# Changing a minibinder against a bacterial MOSC domain-containing protein

The target, a bacterial MOSC domain-containing protein: MRRIPLTPETEALAHRLVWFETPDEALSDPVRFVAYALARATHEDMNVLRRFLTGDDFREALDGAPPGIIDARSWAYWNSKFGRYPAPPMPARRFG

The starting 66-residue binder: SKKEKIIKELQKIFEELGFKISSFSKKQKKQYLELKNAFDNLLDSGKPTERRIEVPYKNAKKIAAQ

Modelled complex:
């Protein structure tokens, strides 16, 4: 996964996508950050991300997303877009 | 340790908020669930630092004060 630089634009993006973290903390784990984007990003938000990331990076985030971040509808959509039929099981927490 | 104490306090706050979730607005309920999921994922990672738990702690206390 390529790193996302901290700029005014990506700082604003982090505040929109991960309201409960500082931008520095949100961007420190790019796989997890992009997992939030797969679930929450608007078209404009995705355009910002595409300046730094490739399709392989988005696939990596889908595959590495922690439990409970990506909703079932977004999960189905992105797996379909990456040619996965049927979608694999959603990530799950062992004890809750 | 200080980290372990903060984690235990945060777990208690989430438990207390869970008893009040039926009285939350839709926005508050969504915020609670998002914070709790992030906290649970952090604990499951096995690598919680004081810095990484401080923000969920502050946000959980803010919700509890409402």
């Amino acid at each position: 996964m390529r790193r996302i630089p901290l700029t005014p634009e990506t700082e604003a993006l982090a505040h929109r996508l991960v309201w409960f973290e500082t931008p520095d903390e949100a961007l420190s784990d790019p796989v997890r950050f992009v997992a939030y984007a797969l679930a929450r990003a608007t078209h404009e938000d995705m355009n910002v991300l595409r300046r730094f990331l490739t399709g392989d990076d988005f696939r990596e985030a889908l595959d590495g997303a922690p439990p409970g971040i990506i909703d079932a509808r977004s999960w189905a959509y992105w797996n379909s877009k990456f040619g996965r039929y049927p979608a694999p099981p959603m990530p799950a927490r062992r004890f809750g | 340790s200080k980290k372990e104490k903060i984690i235990k306090e945060l777990q208690k706050i989430f438990e207390e908020l869970g008893f009040k979730i039926s009285s939350f607005s839709k926005k508050q309920k969504k915020q609670y669930l998002e914070l709790k999921n992030a906290f649970d994922n952090l604990l499951d990672s096995g690598k919680p630092t004081e810095r990484r738990i401080e923000v969920p702690y502050k946000n959980a206390k803010k919700i509890a004060a409402q």

All structures and binding outcomes here are computed predictions, not measurements.

## Design 1: isoleucine 13 to glutamate, serine 22 to proline, lysine 29 to serine

The binder's Ile13 and Ser22 lie in helix 1 and Lys29 in helix 2, none in steady contact with the target. Predicted affinity falls sharply against the starting design, our first reference, and no reliable pose emerges. Contacts do not explain this, though proline or the new charge might disturb the binder's fold.

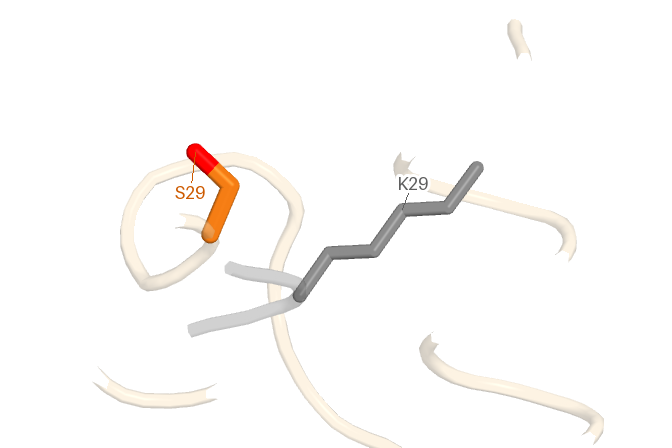
Lysine 29 to serine on the reference pose, with the old side chain gray, the new orange, and no target residue (blue elsewhere) near enough to draw. Throughout, dashed lines are the polar contacts of just the one model drawn; the text goes by what most predictions agree on, which may be fewer bonds.

## Design 2: isoleucine 13 to leucine, valine 55 to tyrosine, proline 56 to glutamate

Of these binder residues, only Val55 in helix 3 engages the target, resting against Phe20 and Glu21. The design scores far below the reference and cannot be placed confidently. Added bulk or negative charge near that loop may be responsible.

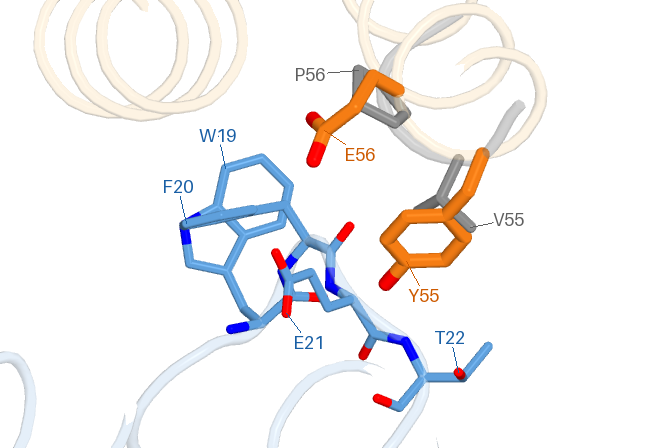
Valine 55 to tyrosine and proline 56 to glutamate, overlaid on the reference pose beside target Trp19, Phe20, Glu21 and Thr22.

## Design 3: asparagine 41 to tryptophan, proline 56 to leucine, asparagine 59 to tyrosine

Asn41, in binder helix 2, hydrogen-bonds to the target's Arg93 and Pro67 backbone. In helix 3, Pro56 has no steady partner, while Asn59 touches target Trp19 and hydrogen-bonds to the Phe20 backbone. Predicted affinity rises greatly, and this becomes the reference.

Trp41 now lies against target Arg32 and Pro66, Leu56 against Phe20, and Tyr59 against Trp19 and Phe20. The binder's Arg51 also picks up target Thr22. Burying these broad surfaces probably outweighs the lost hydrogen bonds, although the three changes share the credit.

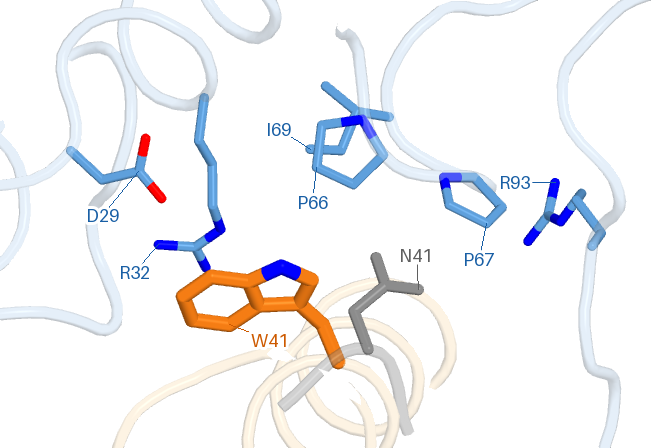
Asparagine 41 to tryptophan, with target Arg32, Pro66, Pro67 and Arg93.

## Design 4: tryptophan 41 to glutamate

The binder's Trp41 spans target Arg32 and Pro66. Glutamate here is predicted to impair binding severely, leaving no dependable pose. It could in principle pair with the arginine, so the result suggests that this site prefers a large, flat ring to a complementary charge.

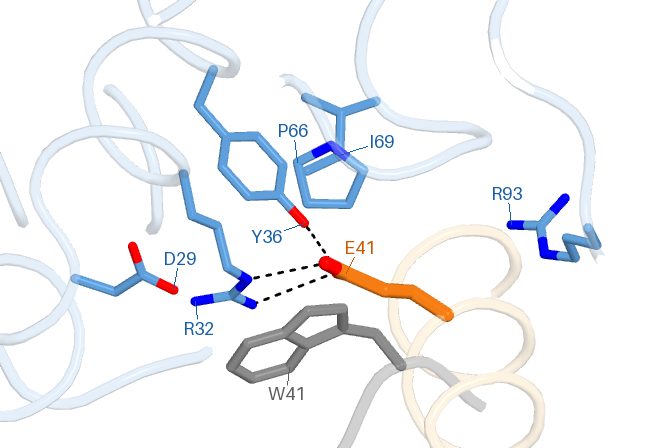
Tryptophan 41 to glutamate, with target Asp29, Arg32 and Pro66.

## Design 5: asparagine 37 to serine

Asn37, in binder helix 2, hydrogen-bonds to the target's Pro67 backbone and sits against Gly68. With this change alone, predicted affinity falls steeply and the binding mode becomes uncertain. Serine is polar too, but probably too short to reach that backbone.

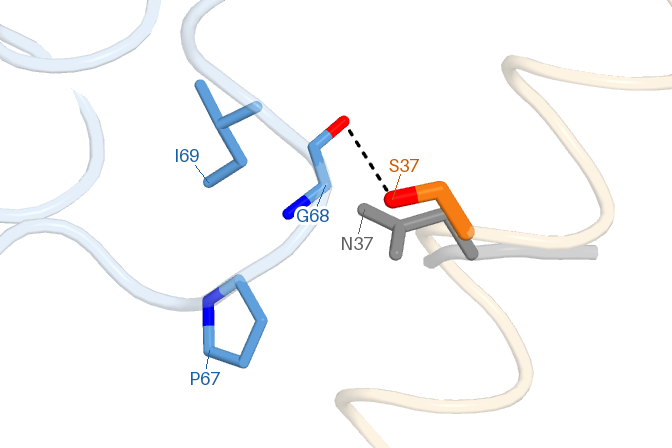
Asparagine 37 to serine, beside target Pro67, Gly68 and Ile69.

## Design 6: alanine 38 to arginine, aspartate 40 to glutamate, threonine 49 to glutamate

In binder helix 2, Ala38 nestles against target Phe20 and Asp40 has no steady contact. Thr49, in a binder loop, grazes target Glu25. The combination is predicted to be very harmful, with no convincing pose. Arginine crowding the alanine's space is a plausible cause, though it is not tested alone.

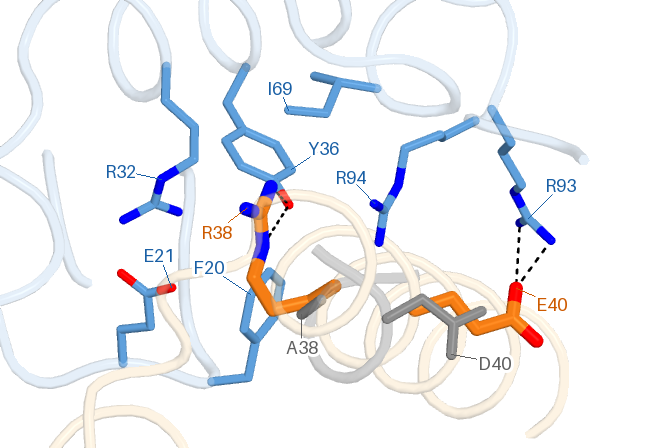
Alanine 38 to arginine and aspartate 40 to glutamate, with target Phe20, Arg32 and Arg93.

## Design 7: lysine 36 to leucine, valine 55 to tyrosine, tyrosine 59 to glutamine

The binder's Lys36 has no steady target partner, Val55 brushes target Phe20, Glu21 and Thr22, and Tyr59 covers Trp19 and Phe20. This design scores below the reference.

Tyr55 settles against target Thr22, which the binder's Arg51 loses, and Leu36 stays out of contact. Gln59 keeps Trp19 but gives up Phe20, so reduced cover of the aromatic pair may account for the drop.

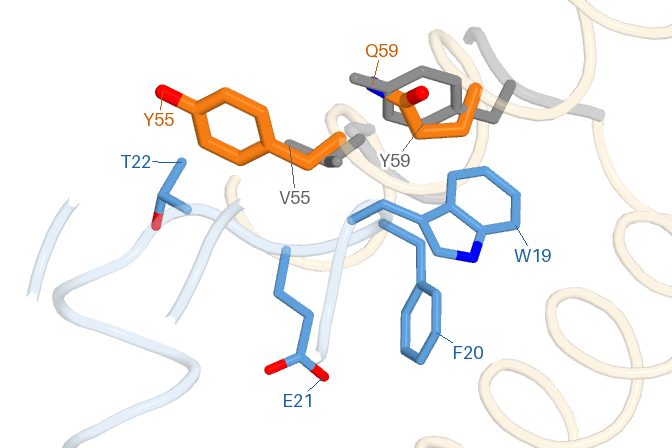
Valine 55 to tyrosine and tyrosine 59 to glutamine, with target Trp19, Phe20 and Thr22.

## Design 8: glutamine 31 to lysine, aspartate 44 to glycine, arginine 52 to histidine

In binder helix 2, Gln31 leans on target Trp19 and Asp44 just reaches Arg94. Arg52, in helix 3, forms salt bridges with target Glu21 and Glu25, close to the like-charged Arg32. Predicted affinity falls heavily, and no pose is trustworthy. The shorter, mostly neutral histidine probably cannot keep those bridges, and glycine may loosen helix 2.

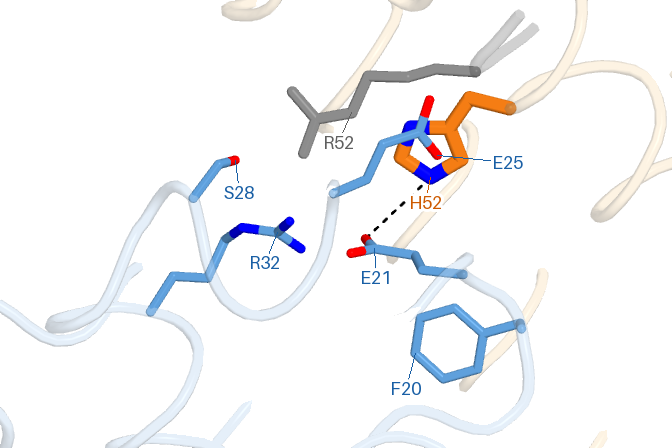
Arginine 52 to histidine, with target Glu21, Glu25 and Arg32.

## Design 9: glutamate 34 to tryptophan, leucine 35 to arginine, arginine 51 to serine

The binder's Glu34 hydrogen-bonds to target Trp19 and pairs with Arg40. Its neighbor Leu35 lies against target Trp19 and Phe20, while Arg51 touches Thr22 and pairs with Asp24. The design scores far below the reference, without a well-defined complex. Removing two salt-bridge partners and putting a charge in a hydrophobic contact could each contribute.

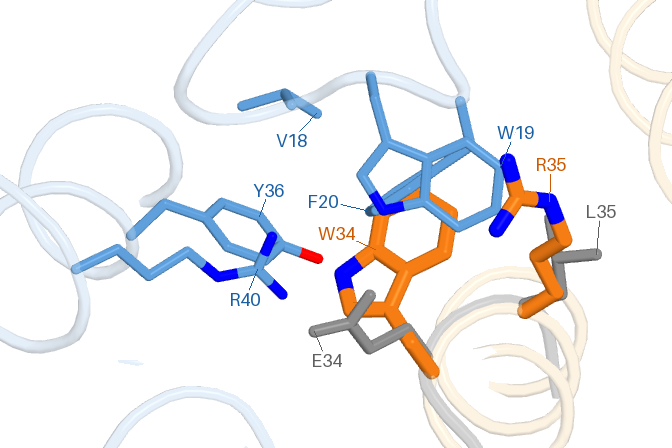
Glutamate 34 to tryptophan and leucine 35 to arginine, overlaid on the reference pose near target Trp19, Phe20 and Arg40.

## Design 10: lysine 36 to methionine

Lys36 sits in binder helix 2 with no lasting target contact. Methionine is predicted to impair binding greatly. It makes no steady contact either, so the interface offers no explanation.

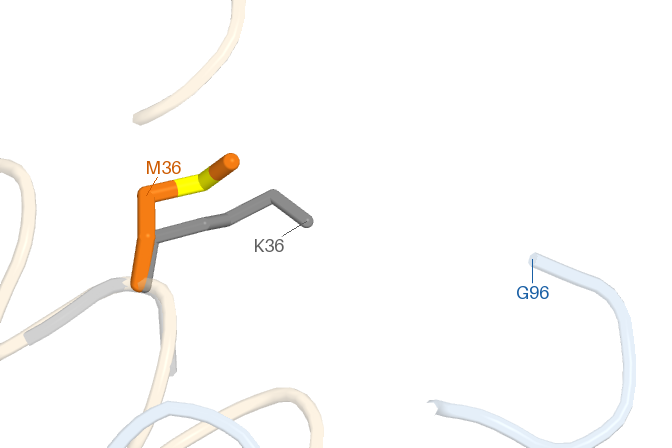
Lysine 36 to methionine, with target Gly96.

## Design 11: glutamate 34 to tryptophan, asparagine 37 to tyrosine, tyrosine 59 to methionine

The binder's Glu34 holds target Trp19 and Arg40, Asn37 meets Pro67 and Gly68, and Tyr59 rests on Trp19 and Phe20. Together the changes are predicted to be very harmful, and the binder finds no reliable placement. Bulky rings at 34 and 37 probably fit poorly where specific polar bonds were made.

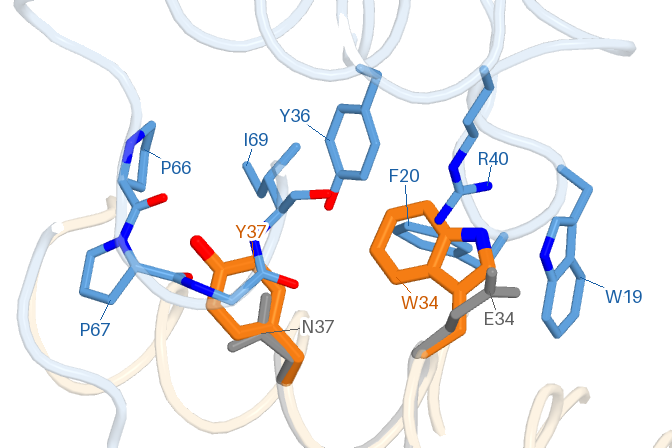
Glutamate 34 to tryptophan and asparagine 37 to tyrosine, overlaid on the reference pose with target Trp19, Arg40, Pro67 and Gly68.

## Design 12: isoleucine 13 to leucine, lysine 29 to glutamate, aspartate 44 to glutamate

The binder's Ile13 and Lys29 make no steady target contact, and Asp44 only skims target Arg94. The set is predicted to improve binding and becomes the reference.

Glu44 forms a salt bridge with target Arg93, Leu13 and Glu29 remain out of contact, and the binder's Arg51 leaves target Thr22. Glutamate's extra methylene plausibly supplies the needed reach, though the other two changes may matter too.

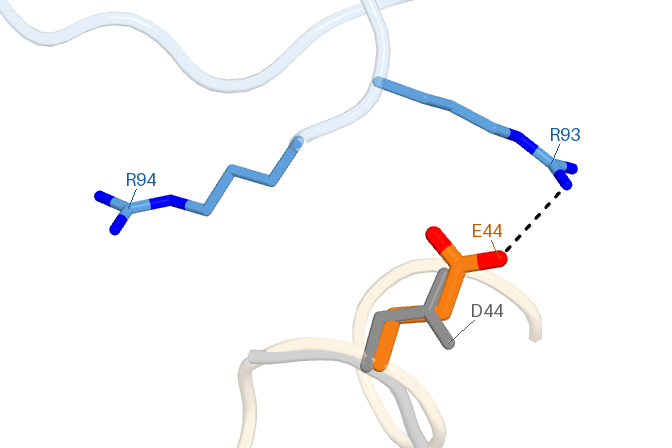
Aspartate 44 to glutamate, with target Arg93 and Arg94.

## Design 13: asparagine 37 to tryptophan, tryptophan 41 to glutamine, arginine 52 to tyrosine

The binder's Asn37 bonds to the target's Pro67 backbone, Trp41 covers Arg32 and Pro66, and Arg52 bridges Glu21 and Glu25. Predicted affinity falls far below that of the new reference, with no credible pose. The losses seen with single changes at 37 and 41 suggest that either could suffice here.

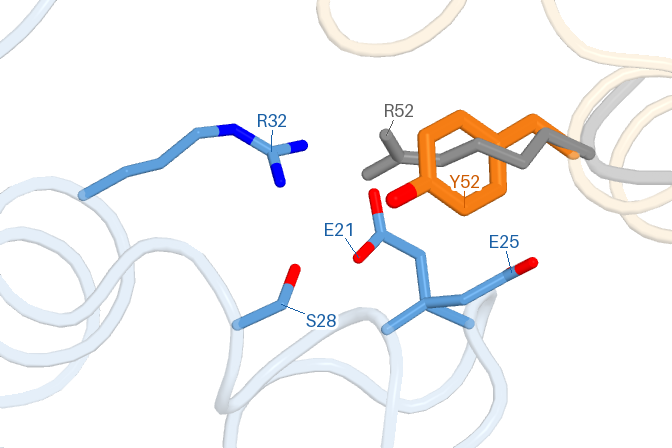
Arginine 52 to tyrosine, overlaid on the reference pose with target Glu21, Glu25 and Arg32.

## Design 14: aspartate 40 to isoleucine, tryptophan 41 to aspartate, glutamate 44 to aspartate

In this reference, the binder's Asp40 and Glu44 both pair with target Arg93, while Trp41 lies on Arg32 and Pro66. The changes are predicted to impair binding badly, leaving the pose unresolved. An acid at 41 echoes design 4, and a weaker hold on Arg93 probably adds to the cost.

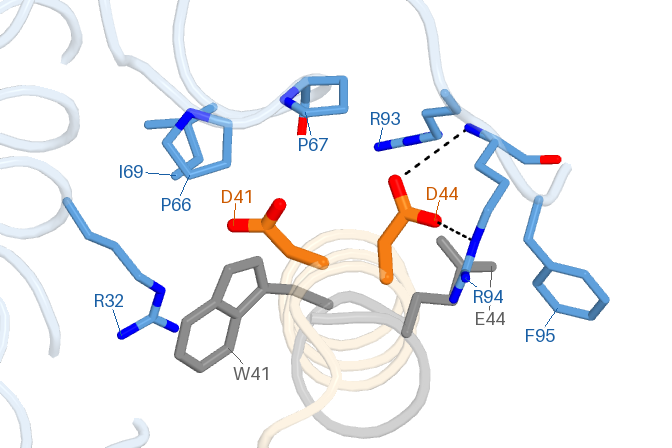
Tryptophan 41 to aspartate and glutamate 44 to aspartate, with target Arg32, Pro66 and Arg93.

## Design 15: glutamate 34 to glutamine, serine 45 to glutamine, arginine 51 to asparagine

The binder's Glu34 bonds to target Trp19 and Arg40, Ser45 has no steady partner, and Arg51 lightly touches target Glu25. The design scores far below the reference.

Gln34 hydrogen-bonds to both partners but cannot form the salt bridge, while contacts at 45 and 51 are unchanged. The lost charge is therefore the likeliest cause, though it is not isolated.

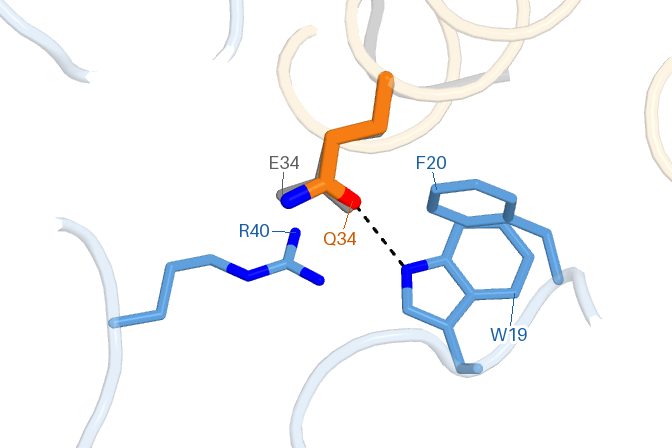
Glutamate 34 to glutamine, with target Trp19, Phe20 and Arg40.

## Design 16: valine 55 to isoleucine

Val55, in binder helix 3, now makes only glancing contact with target Phe20. Predicted affinity rises with isoleucine, and the change is kept. Ile55 brushes both Phe20 and Thr22 of the target. Its extra carbon may fill a small gap, although such light contacts explain little.

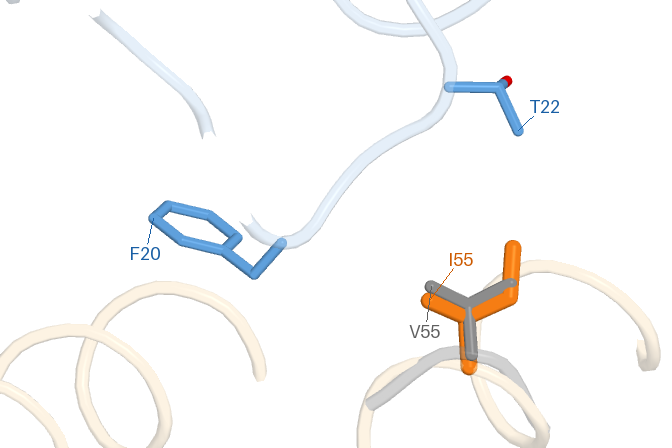
Valine 55 to isoleucine, with target Phe20 and Thr22.

## What this target wants from a binder

The best binder is design 16, which also carries the changes from designs 3 and 12 and scores far above the start, with a confidently predicted interface.

Its sequence: SKKEKIIKELQKLFEELGFKISSFSKKQEKQYLELKNAFDWLLESGKPTERRIEILYKYAKKIAAQ

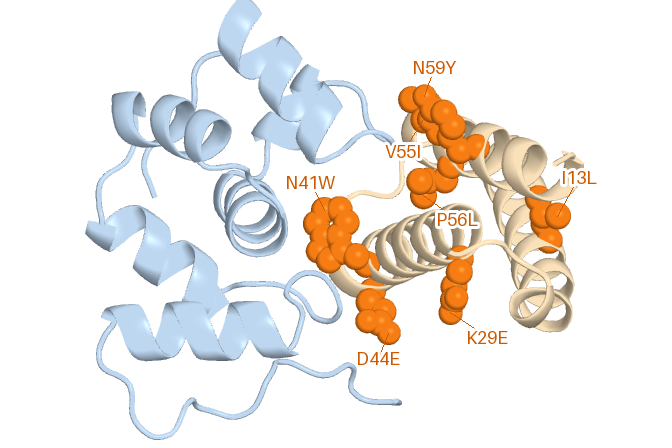
The final complex, with the target pale blue, the binder pale orange and the changed side chains as orange spheres.

The predictions favor hydrophobic cover for the target's Trp19 and Phe20, supplied by binder Leu35, a small Ala38, Leu56 and an aromatic Tyr59, with Gln31 and Ile55 alongside. They also favor a large ring at binder position 41, against target Arg32 and Pro66, and asparagine at 37 to reach the target's Pro67 backbone.

Around these, the preferred charges are complementary: binder Glu34 for target Arg40, binder Asp40 and Glu44 for target Arg93, and binder Arg52 for target Glu21 and Glu25.

The clearest things to avoid in the binder are glutamate at 41, serine at 37 and, for reasons unknown, methionine at 36, each predicted to be very harmful alone. Arginine at 35 or 38, bulky rings at 34, 37 or 55, and loss of charge at 34 or 52 also look unfavorable, although that evidence comes only from combined changes.